Mutating a minibinder against a pRiA4b Orf3-like protein

The binder covers a patch of strands and neighbouring loops, where nonpolar side chains lie among charged ones. The target is a plasmid pRiA4b Orf3-like domain-containing protein from a Chitinophagaceae bacterium, possibly just one domain of it. Every structure and outcome here is a model's prediction, not a laboratory measurement.

Target sequence: MPVLKFRVSWEDEESIFRDILIRSAQTFLEFHEAILNAFEFLPEQNATFFRSNDRWQRGREIILQPDDQSRKVSPLLMATTLMEDAVRNPNEKFIYLYDFVKRWTFLIELIAVTREGNNQNYPICIRKEGPPPKQYGKKKPDGDQMIETEDKYDLEDQEGDAGFSEEGEHLDSEEDENF

Starting binder, 65 residues: QLFFLFLMLDLDDEDFLEILFKLRREFIEYIRERGGGDDEIERAVIRMFREMWRMALRRLSREDQ

Folding the sequences together gives this model.
């Protein structure tokens, strides 16, 4: 069974990311739970995925719970949507929105596909880069709380700018705009 | 030319997918650096990557021959 490797990056600072392995036959609900666990968020809030593209436009939603909101295209449900049902391209992209008030936003890209490992319990977070976003801290800014250098540059220097990462192995500054 | 090279190498499906991911990413970066993205040829190349993905993923699946 194919195993999908996703990089999940915090939109405000793309050097903060997690790499997660998940089987193609697992659900978006399992993926949602793995993302929250990898970023150390409590699962107390609502969430949604958007299908996306190379310009990071928000497409069809994959929602956590049924709702009565009117949409032009009916949403899919996380609990019943398999990863393989939505992954149709190399470098397939999604946007994950957690907590509709605070709007924690993560950019997701499929970066590899491998074979299933022996006796592995998927999903697995295999890489953590940078500290988790501060769920209750201020998002203080040099402006609009971008990847700007608020506190992220006064951290351990080794590869990362994060005092929370495991010894930064490398830090990528992905000042990438959508194309 | 490059497409024929992939077909002729007879790579393991995991290795082929790794190359496919890299080439697509590089092609998107190339388009973006030139300010492109709306050209019909560029879109056709992107569709070709999707088709190659679909074929390779099917072969990686144990249900596919």
């Amino acid at each position: 069974m194919p195993v999908l490797k996703f990089r999940v990056s915090w939109e405000d600072e793309e050097s903060i990311f997690r790499d997660i392995l998940i089987r193609s036959a697992q659900t978006f609900l399992e993926f949602h739970e793995a993302i929250l666990n990898a970023f150390e968020f409590l699962p107390e809030q609502n969430a949604t995925f958007f299908r996306s593209n190379d310009r990071w436009q928000r497409g069809r939603e994959i929602i956590l719970q049924p709702d009565d909101q009117s949409r032009k295209v009916s949403p899919l449900l996380m609990a019943t949507t398999l990863m393989e049902d939505a992954v149709r391209n190399p470098n397939e992209k999604f946007i994950y929105l957690y907590d509709f008030v605070k709007r924690w936003t993560f950019l997701i890209e499929l970066i590899a596909v491998t074979r299933e490992g022996n006796n592995q319990n998927y999903p697995i977070c295999i890489r953590k880069e940078g500290p988790p976003p501060k769920q209750y801290g201020k998002k203080k800014p040099d402006g609009d709380q971008m990847i700007e250098t608020e506190d992220k540059y006064d951290l351990e220097d080794q590869e990362g700018d994060a005092g929370f990462s495991e010894e930064g192995e490398h830090l990528d500054s992905e000042e990438d705009e959508n194309f | 030319q490059l497409f024929f090279l992939f077909l002729m190498l007879d790579l393991d499906d995991e290795d082929f997918l790794e190359i496919l991911f890299k080439l697509r990413r590089e092609f998107i970066e190339y388009i973006r650096e030139r300010g492109g993205g709306d050209d019909e040829i560029e879109r056709a190349v992107i569709r070709m990557f999707r088709e190659m993905w679909r074929m390779a993923l099917r072969r990686l699946s144990r249900e596919d021959q």

The binder meets the target mainly through its second and third helices. Each variant is built on the running best and compared with it, beginning with the starting design.

1. Problem: How does R24→Q affect the predicted favourability of binding? Solution: It goes down sharply. The binder's R24, in helix 2, forms a salt bridge with the target's D54 and rests against P90, despite the nearby positive charge of K93. With glutamine, the model finds no reliable placement for the binder. A shorter, neutral side chain cannot keep the salt bridge, which plausibly explains the loss. The starting design stays.

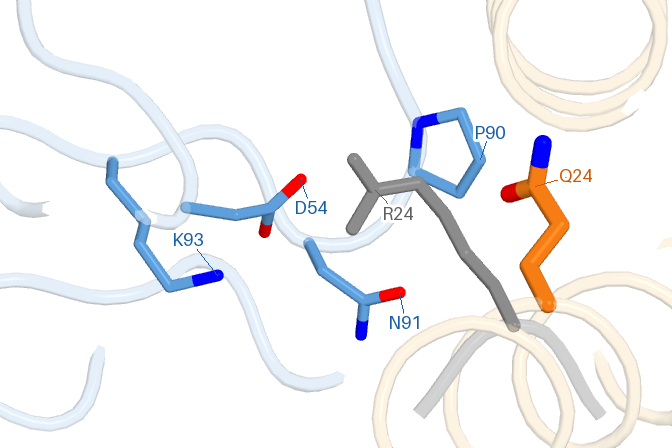
R24→Q laid onto the earlier pose near target D54, P90, N91 and K93, with the old side chain gray, the new one orange and target residues blue. Dashes in these pictures mark polar contacts in a single prediction; only those that persist from model to model count as bonds in the text.

2. Problem: What is the expected binding outcome of L20→W? Solution: Probably much weaker binding. The binder's L20, in helix 2, lies against the target's P90, and the tryptophan variant has no dependable pose. The large indole ring may not fit where leucine does. Leucine is retained.

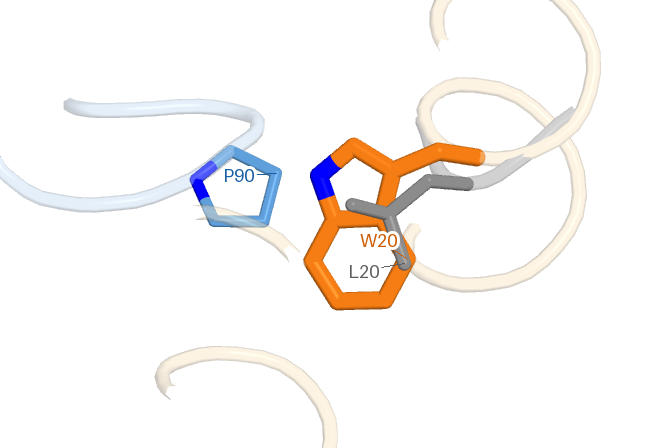
L20→W laid onto the earlier pose beside target P90.

3. Problem: Suppose F21→T is introduced. What happens to binding? Solution: Predicted binding increases. In helix 2, F21 spreads across the target's P90, N91 and L110 through V113, whereas threonine only grazes P90, N91 and I111. The binder's L20 and W53 also lose some packing, but its R24 gains a hydrogen bond to target N91, and its R54 gains one to the backbone of target R88. A smaller side chain may let these polar groups settle closer. This variant becomes the running best.

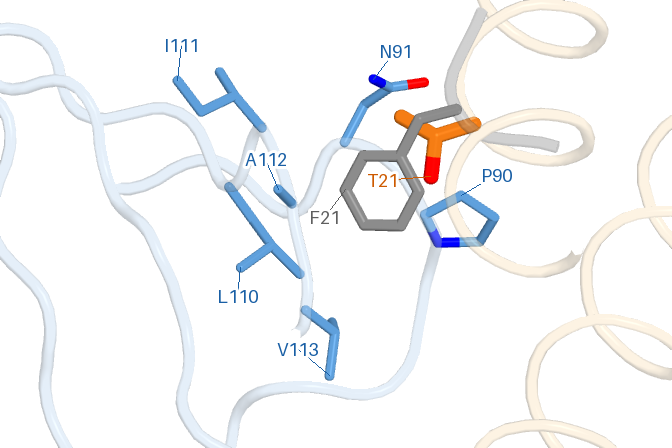
F21→T with target P90, N91 and L110 through V113.

4. Problem: What does S61→L do to affinity for the target? Solution: It greatly reduces predicted affinity. The binder's S61, late in helix 3, touches the target's P2, and leucine reaches both P2 and E84. Elsewhere, binder D12 loses its salt bridge to target R115, and binder R24 its hydrogen bond to N91. The added bulk may nudge the binder away from these partners. Serine stays.

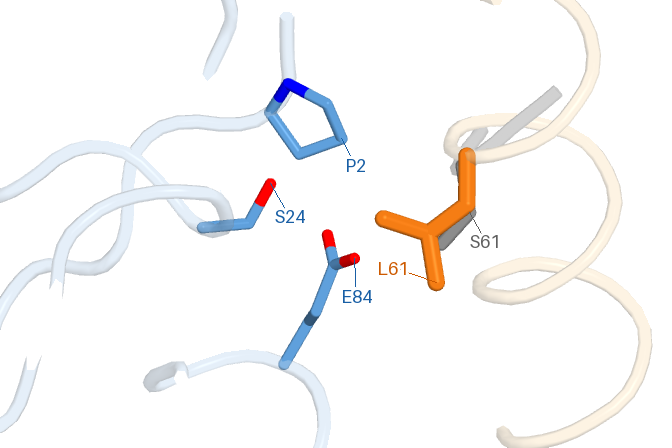
S61→L near target P2, S24 and E84, with the old binder laid onto the new pose.

5. Problem: How is the computed favourability of binding affected by F49→Y? Solution: It goes down. The binder's F49, in helix 3, only brushes the target's P90, and tyrosine makes no consistent target contact. So small a change in contacts does not explain the result. The mutation is dropped.

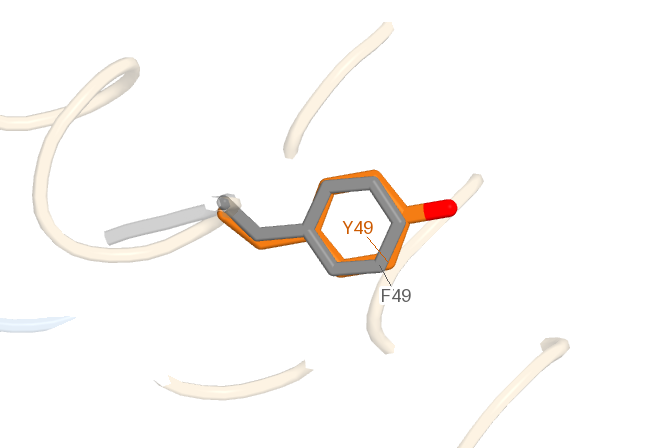
F49→Y, with no target residue close enough to be drawn.

6. Problem: What outcome is expected from R32→F? Solution: Probably improved binding. The binder's R32, in helix 2, hydrogen-bonds to the backbone of the target's D54. Phenylalanine instead lies against D54 and R55, and the backbone of binder G36 gains a hydrogen bond to R55. Removing a positive charge near that arginine, while offering a nonpolar surface to its long side chain, may be what helps. F32 joins the running best.

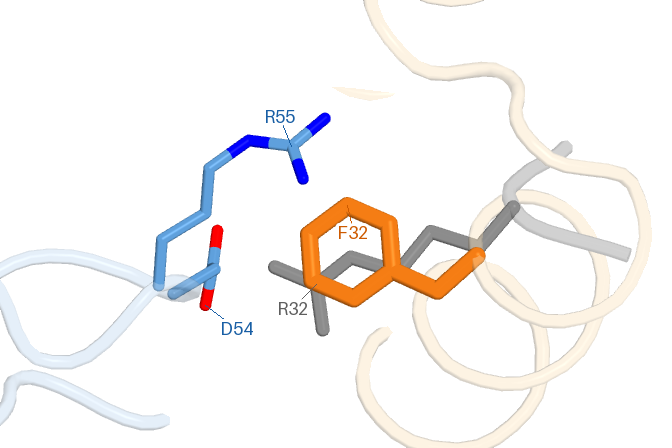
R32→F with target D54 and R55.

7. Problem: If L17→Y/G36→A/E63→D is introduced, what happens to binding? Solution: Predicted binding decreases steeply. Binder position 17, in helix 2, still touches the target's V113, and position 63, in helix 3, still pairs with R115. In the loop, A36 lacks glycine's hydrogen bond to target R55. Binder D12 and E14 lose their salt bridges to R115, although D13 gains one. The cost cannot be assigned to any one mutation, and none is kept.

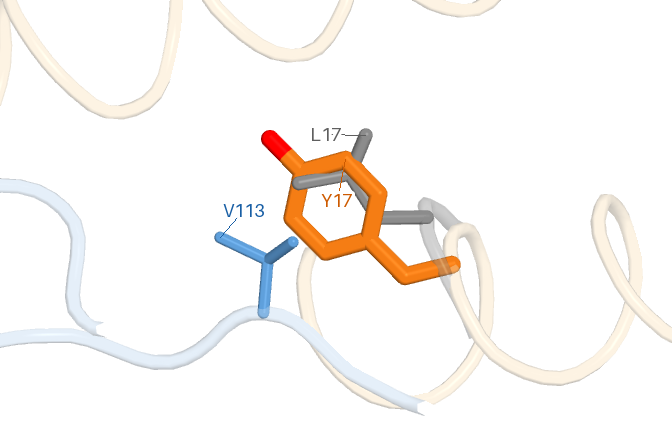
L17→Y beside target V113.

8. Problem: What does R24→I do to affinity? Solution: It reduces modelled affinity. Isoleucine keeps the contact with the target's P90 but cannot form a salt bridge with D54. The binder shifts, and its E14 loses both its packing on target T114 and its hydrogen bond to the R115 backbone. Together with the glutamine variant, this suggests that arginine's reach and charge hold the binder in register. R24 stays.

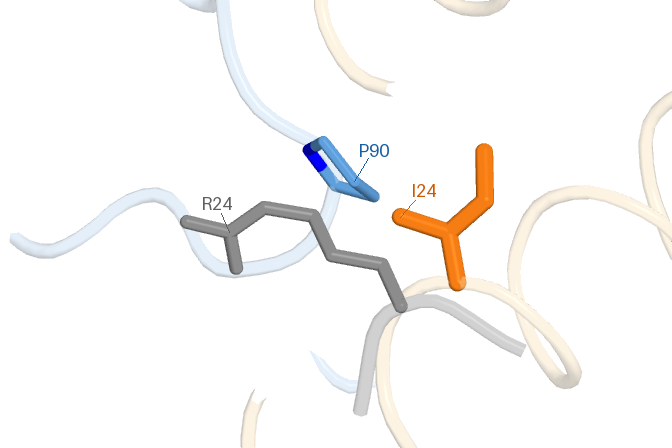
R24→I beside target P90, with the old binder laid onto the new pose.

9. Problem: How does the predicted favourability of binding respond to E14→D/L17→V/L60→M? Solution: It goes down a long way. At binder position 14, early in helix 2, aspartate keeps the salt bridge to the target's R115 but loses glutamate's hydrogen bond to that residue's backbone and its contact with T114. V17 still meets target V113, and M60, in helix 3, still meets R115. The pose moves, and binder D12 loses its salt bridge. Shorter side chains may reach poorly here, but these mutations are not tested separately. All are discarded.

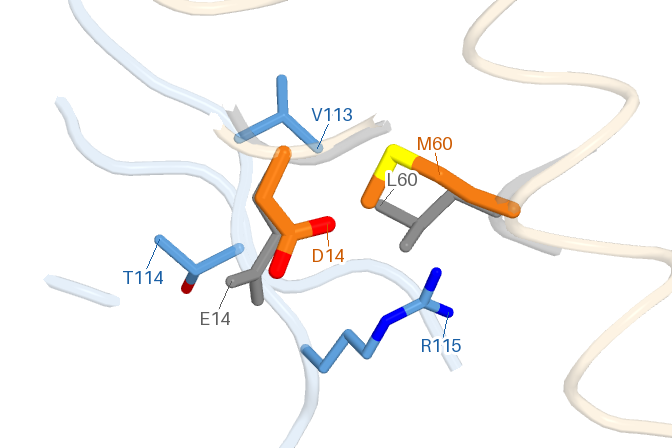
E14→D and L60→M near target V113, T114 and R115.

10. Problem: What is the expected binding outcome of E14→R/I28→F/W53→S? Solution: Probably greatly diminished binding. The model cannot place this variant with confidence. Arginine puts a positive charge where binder E14 pairs with target R115, and phenylalanine adds bulk where I28, in helix 2, touches target D54. Serine removes the ring of W53, in helix 3, which covers the target's R88 through P90, L110 and V113. Any of these could contribute. The running best is unchanged.

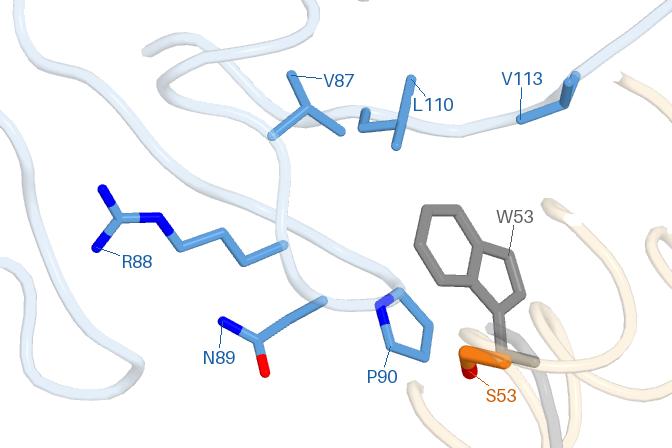
W53→S laid onto the earlier pose near target V87 through P90, L110 and V113.

11. Problem: Suppose E14→A/F49→V/R50→Y is introduced. What happens to binding? Solution: Predicted binding decreases sharply, and no trustworthy pose emerges. Alanine cannot supply the polar bonds from binder E14 to target R115. In helix 3, the other mutations replace F49, which skims target P90, and R50, which lies against N89. Losing E14 is a plausible cause, though the combination cannot prove it. Nothing is carried forward.

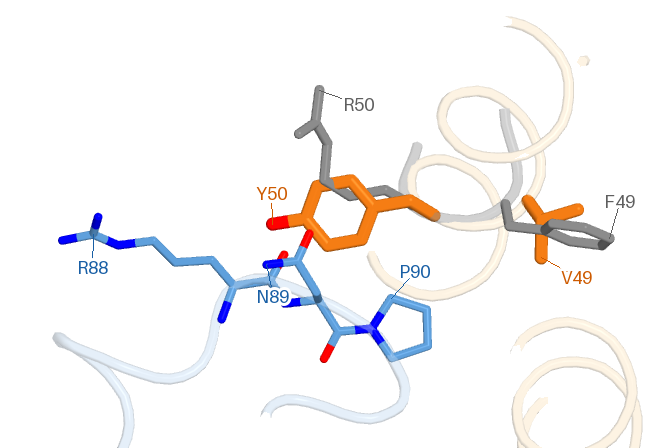
R50→Y and F49→V laid onto the earlier pose near target R88, N89 and P90.

12. Problem: What does F32→M do to affinity for the target? Solution: It leaves predicted affinity about the same. Methionine keeps the packing against the target's R55 but not D54, and binder R25 loses a backbone hydrogen bond to target N91. A sizeable nonpolar side chain seems sufficient here, whether aromatic or not. The running best keeps F32.

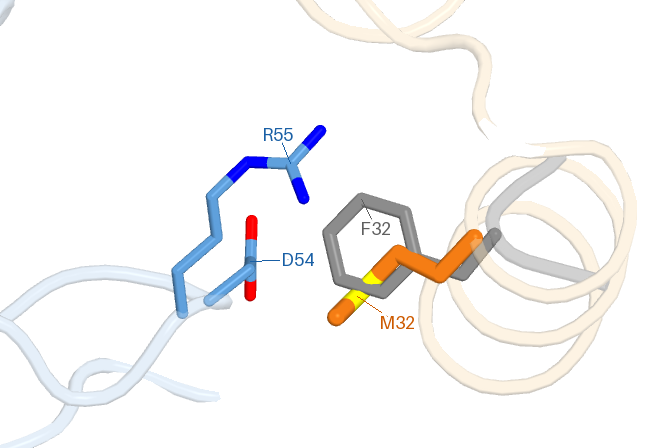
F32→M with target D54 and R55, with the old binder laid onto the new pose.

13. Problem: How is the computed favourability of binding affected by I46→F/R50→Q/W53→F? Solution: It goes up. All three sit in the binder's helix 3. F46 lightly touches the target's D54, where isoleucine has no lasting contact, and Q50 rests on R88, whereas arginine rests on N89. F53 keeps tryptophan's partners and adds V87. Binder L20, R24 and L57 gain packing on target P90, N91 and V113, respectively. A smaller ring and less positive charge near R88 may allow a closer fit, but the credit belongs to the set, which enters the running best.

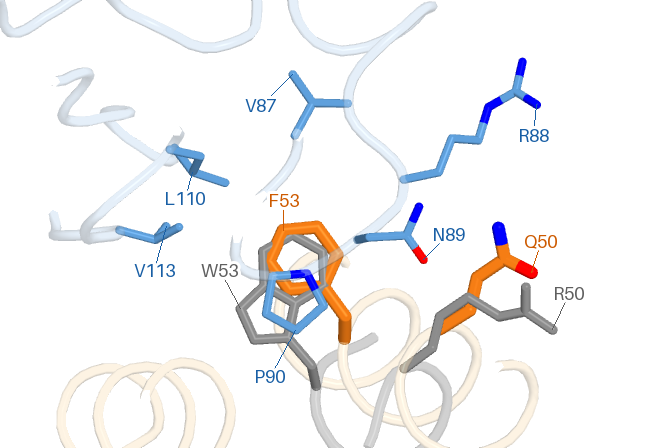
W53→F and R50→Q with target V87 through P90, L110 and V113.

14. Problem: What outcome is expected from T21→I/F32→M/G36→S? Solution: Probably little change in binding. Binder I21 keeps threonine's backbone hydrogen bond to the target's N91 and adds packing on P90, I111 and A112. Meanwhile, M32 only grazes target D54 and R55, and S36 lacks glycine's hydrogen bond to R55. Gains and losses may cancel. The running best stands.

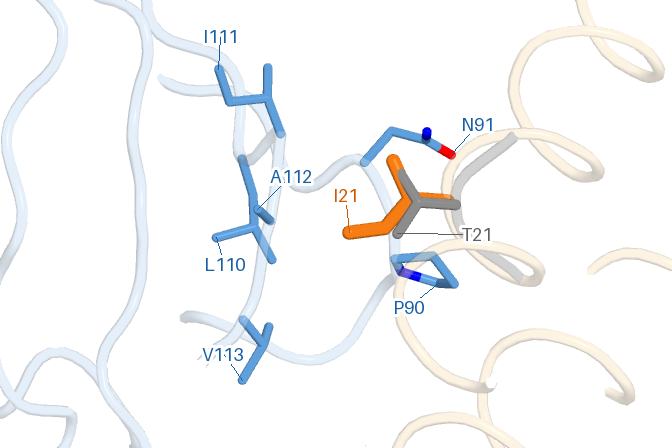
T21→I with target P90, N91 and L110 through V113.

15. Problem: If D13→E is introduced, what happens to binding? Solution: Predicted binding stays roughly put. The binder's D13, in helix 2, is only just in contact with the target's R115, while the longer glutamate forms a salt bridge. Binder D12, E14 and E63 already pair with that arginine, so another acid may add little. The mutation is not adopted.

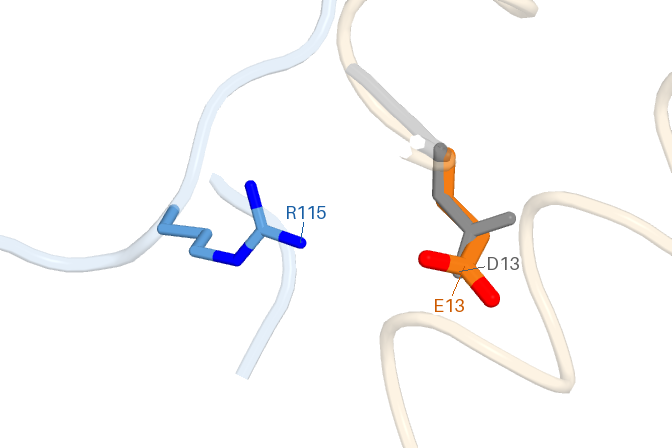
D13→E beside target R115, with the old binder laid onto the new pose.

The best design overall is variant 13, carrying F21→T/R32→F/I46→F/R50→Q/W53→F. It is predicted to bind far better than the start, with a confidently modelled interface.

Final binder: QLFFLFLMLDLDDEDFLEILTKLRREFIEYIFERGGGDDEIERAVFRMFQEMFRMALRRLSREDQ

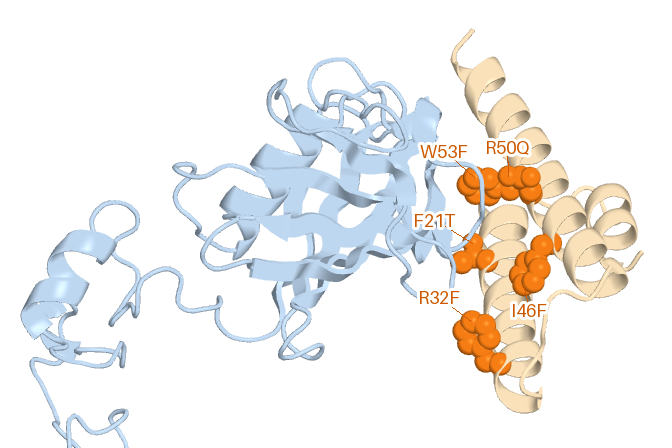
The whole final complex, with the target pale blue, the binder pale orange and side chains that differ from the start as orange spheres.

The predictions favor a nonpolar centre held by charged anchors. At the centre, binder F53 covers the target's V87 through P90, L110 and V113, supported by leucines at 17, 20 and 57. Position 21 does better with threonine than phenylalanine, and tolerates isoleucine in combination. On one side, binder R24 pairs with target D54, and phenylalanine or methionine at 32 lies against R55. On the other, binder D12, E14 and E63 surround target R115. The favored design also has F46 and a neutral Q50, though neither is tested alone.

The predictions argue against glutamine or isoleucine at binder position 24, tryptophan at 20, leucine at 61 and tyrosine at 49. Every variant replacing E14 also fares poorly, always alongside other mutations. Extra contact alone is no guide: the modelled interface does best when side chains fit without displacing the polar bonds around them.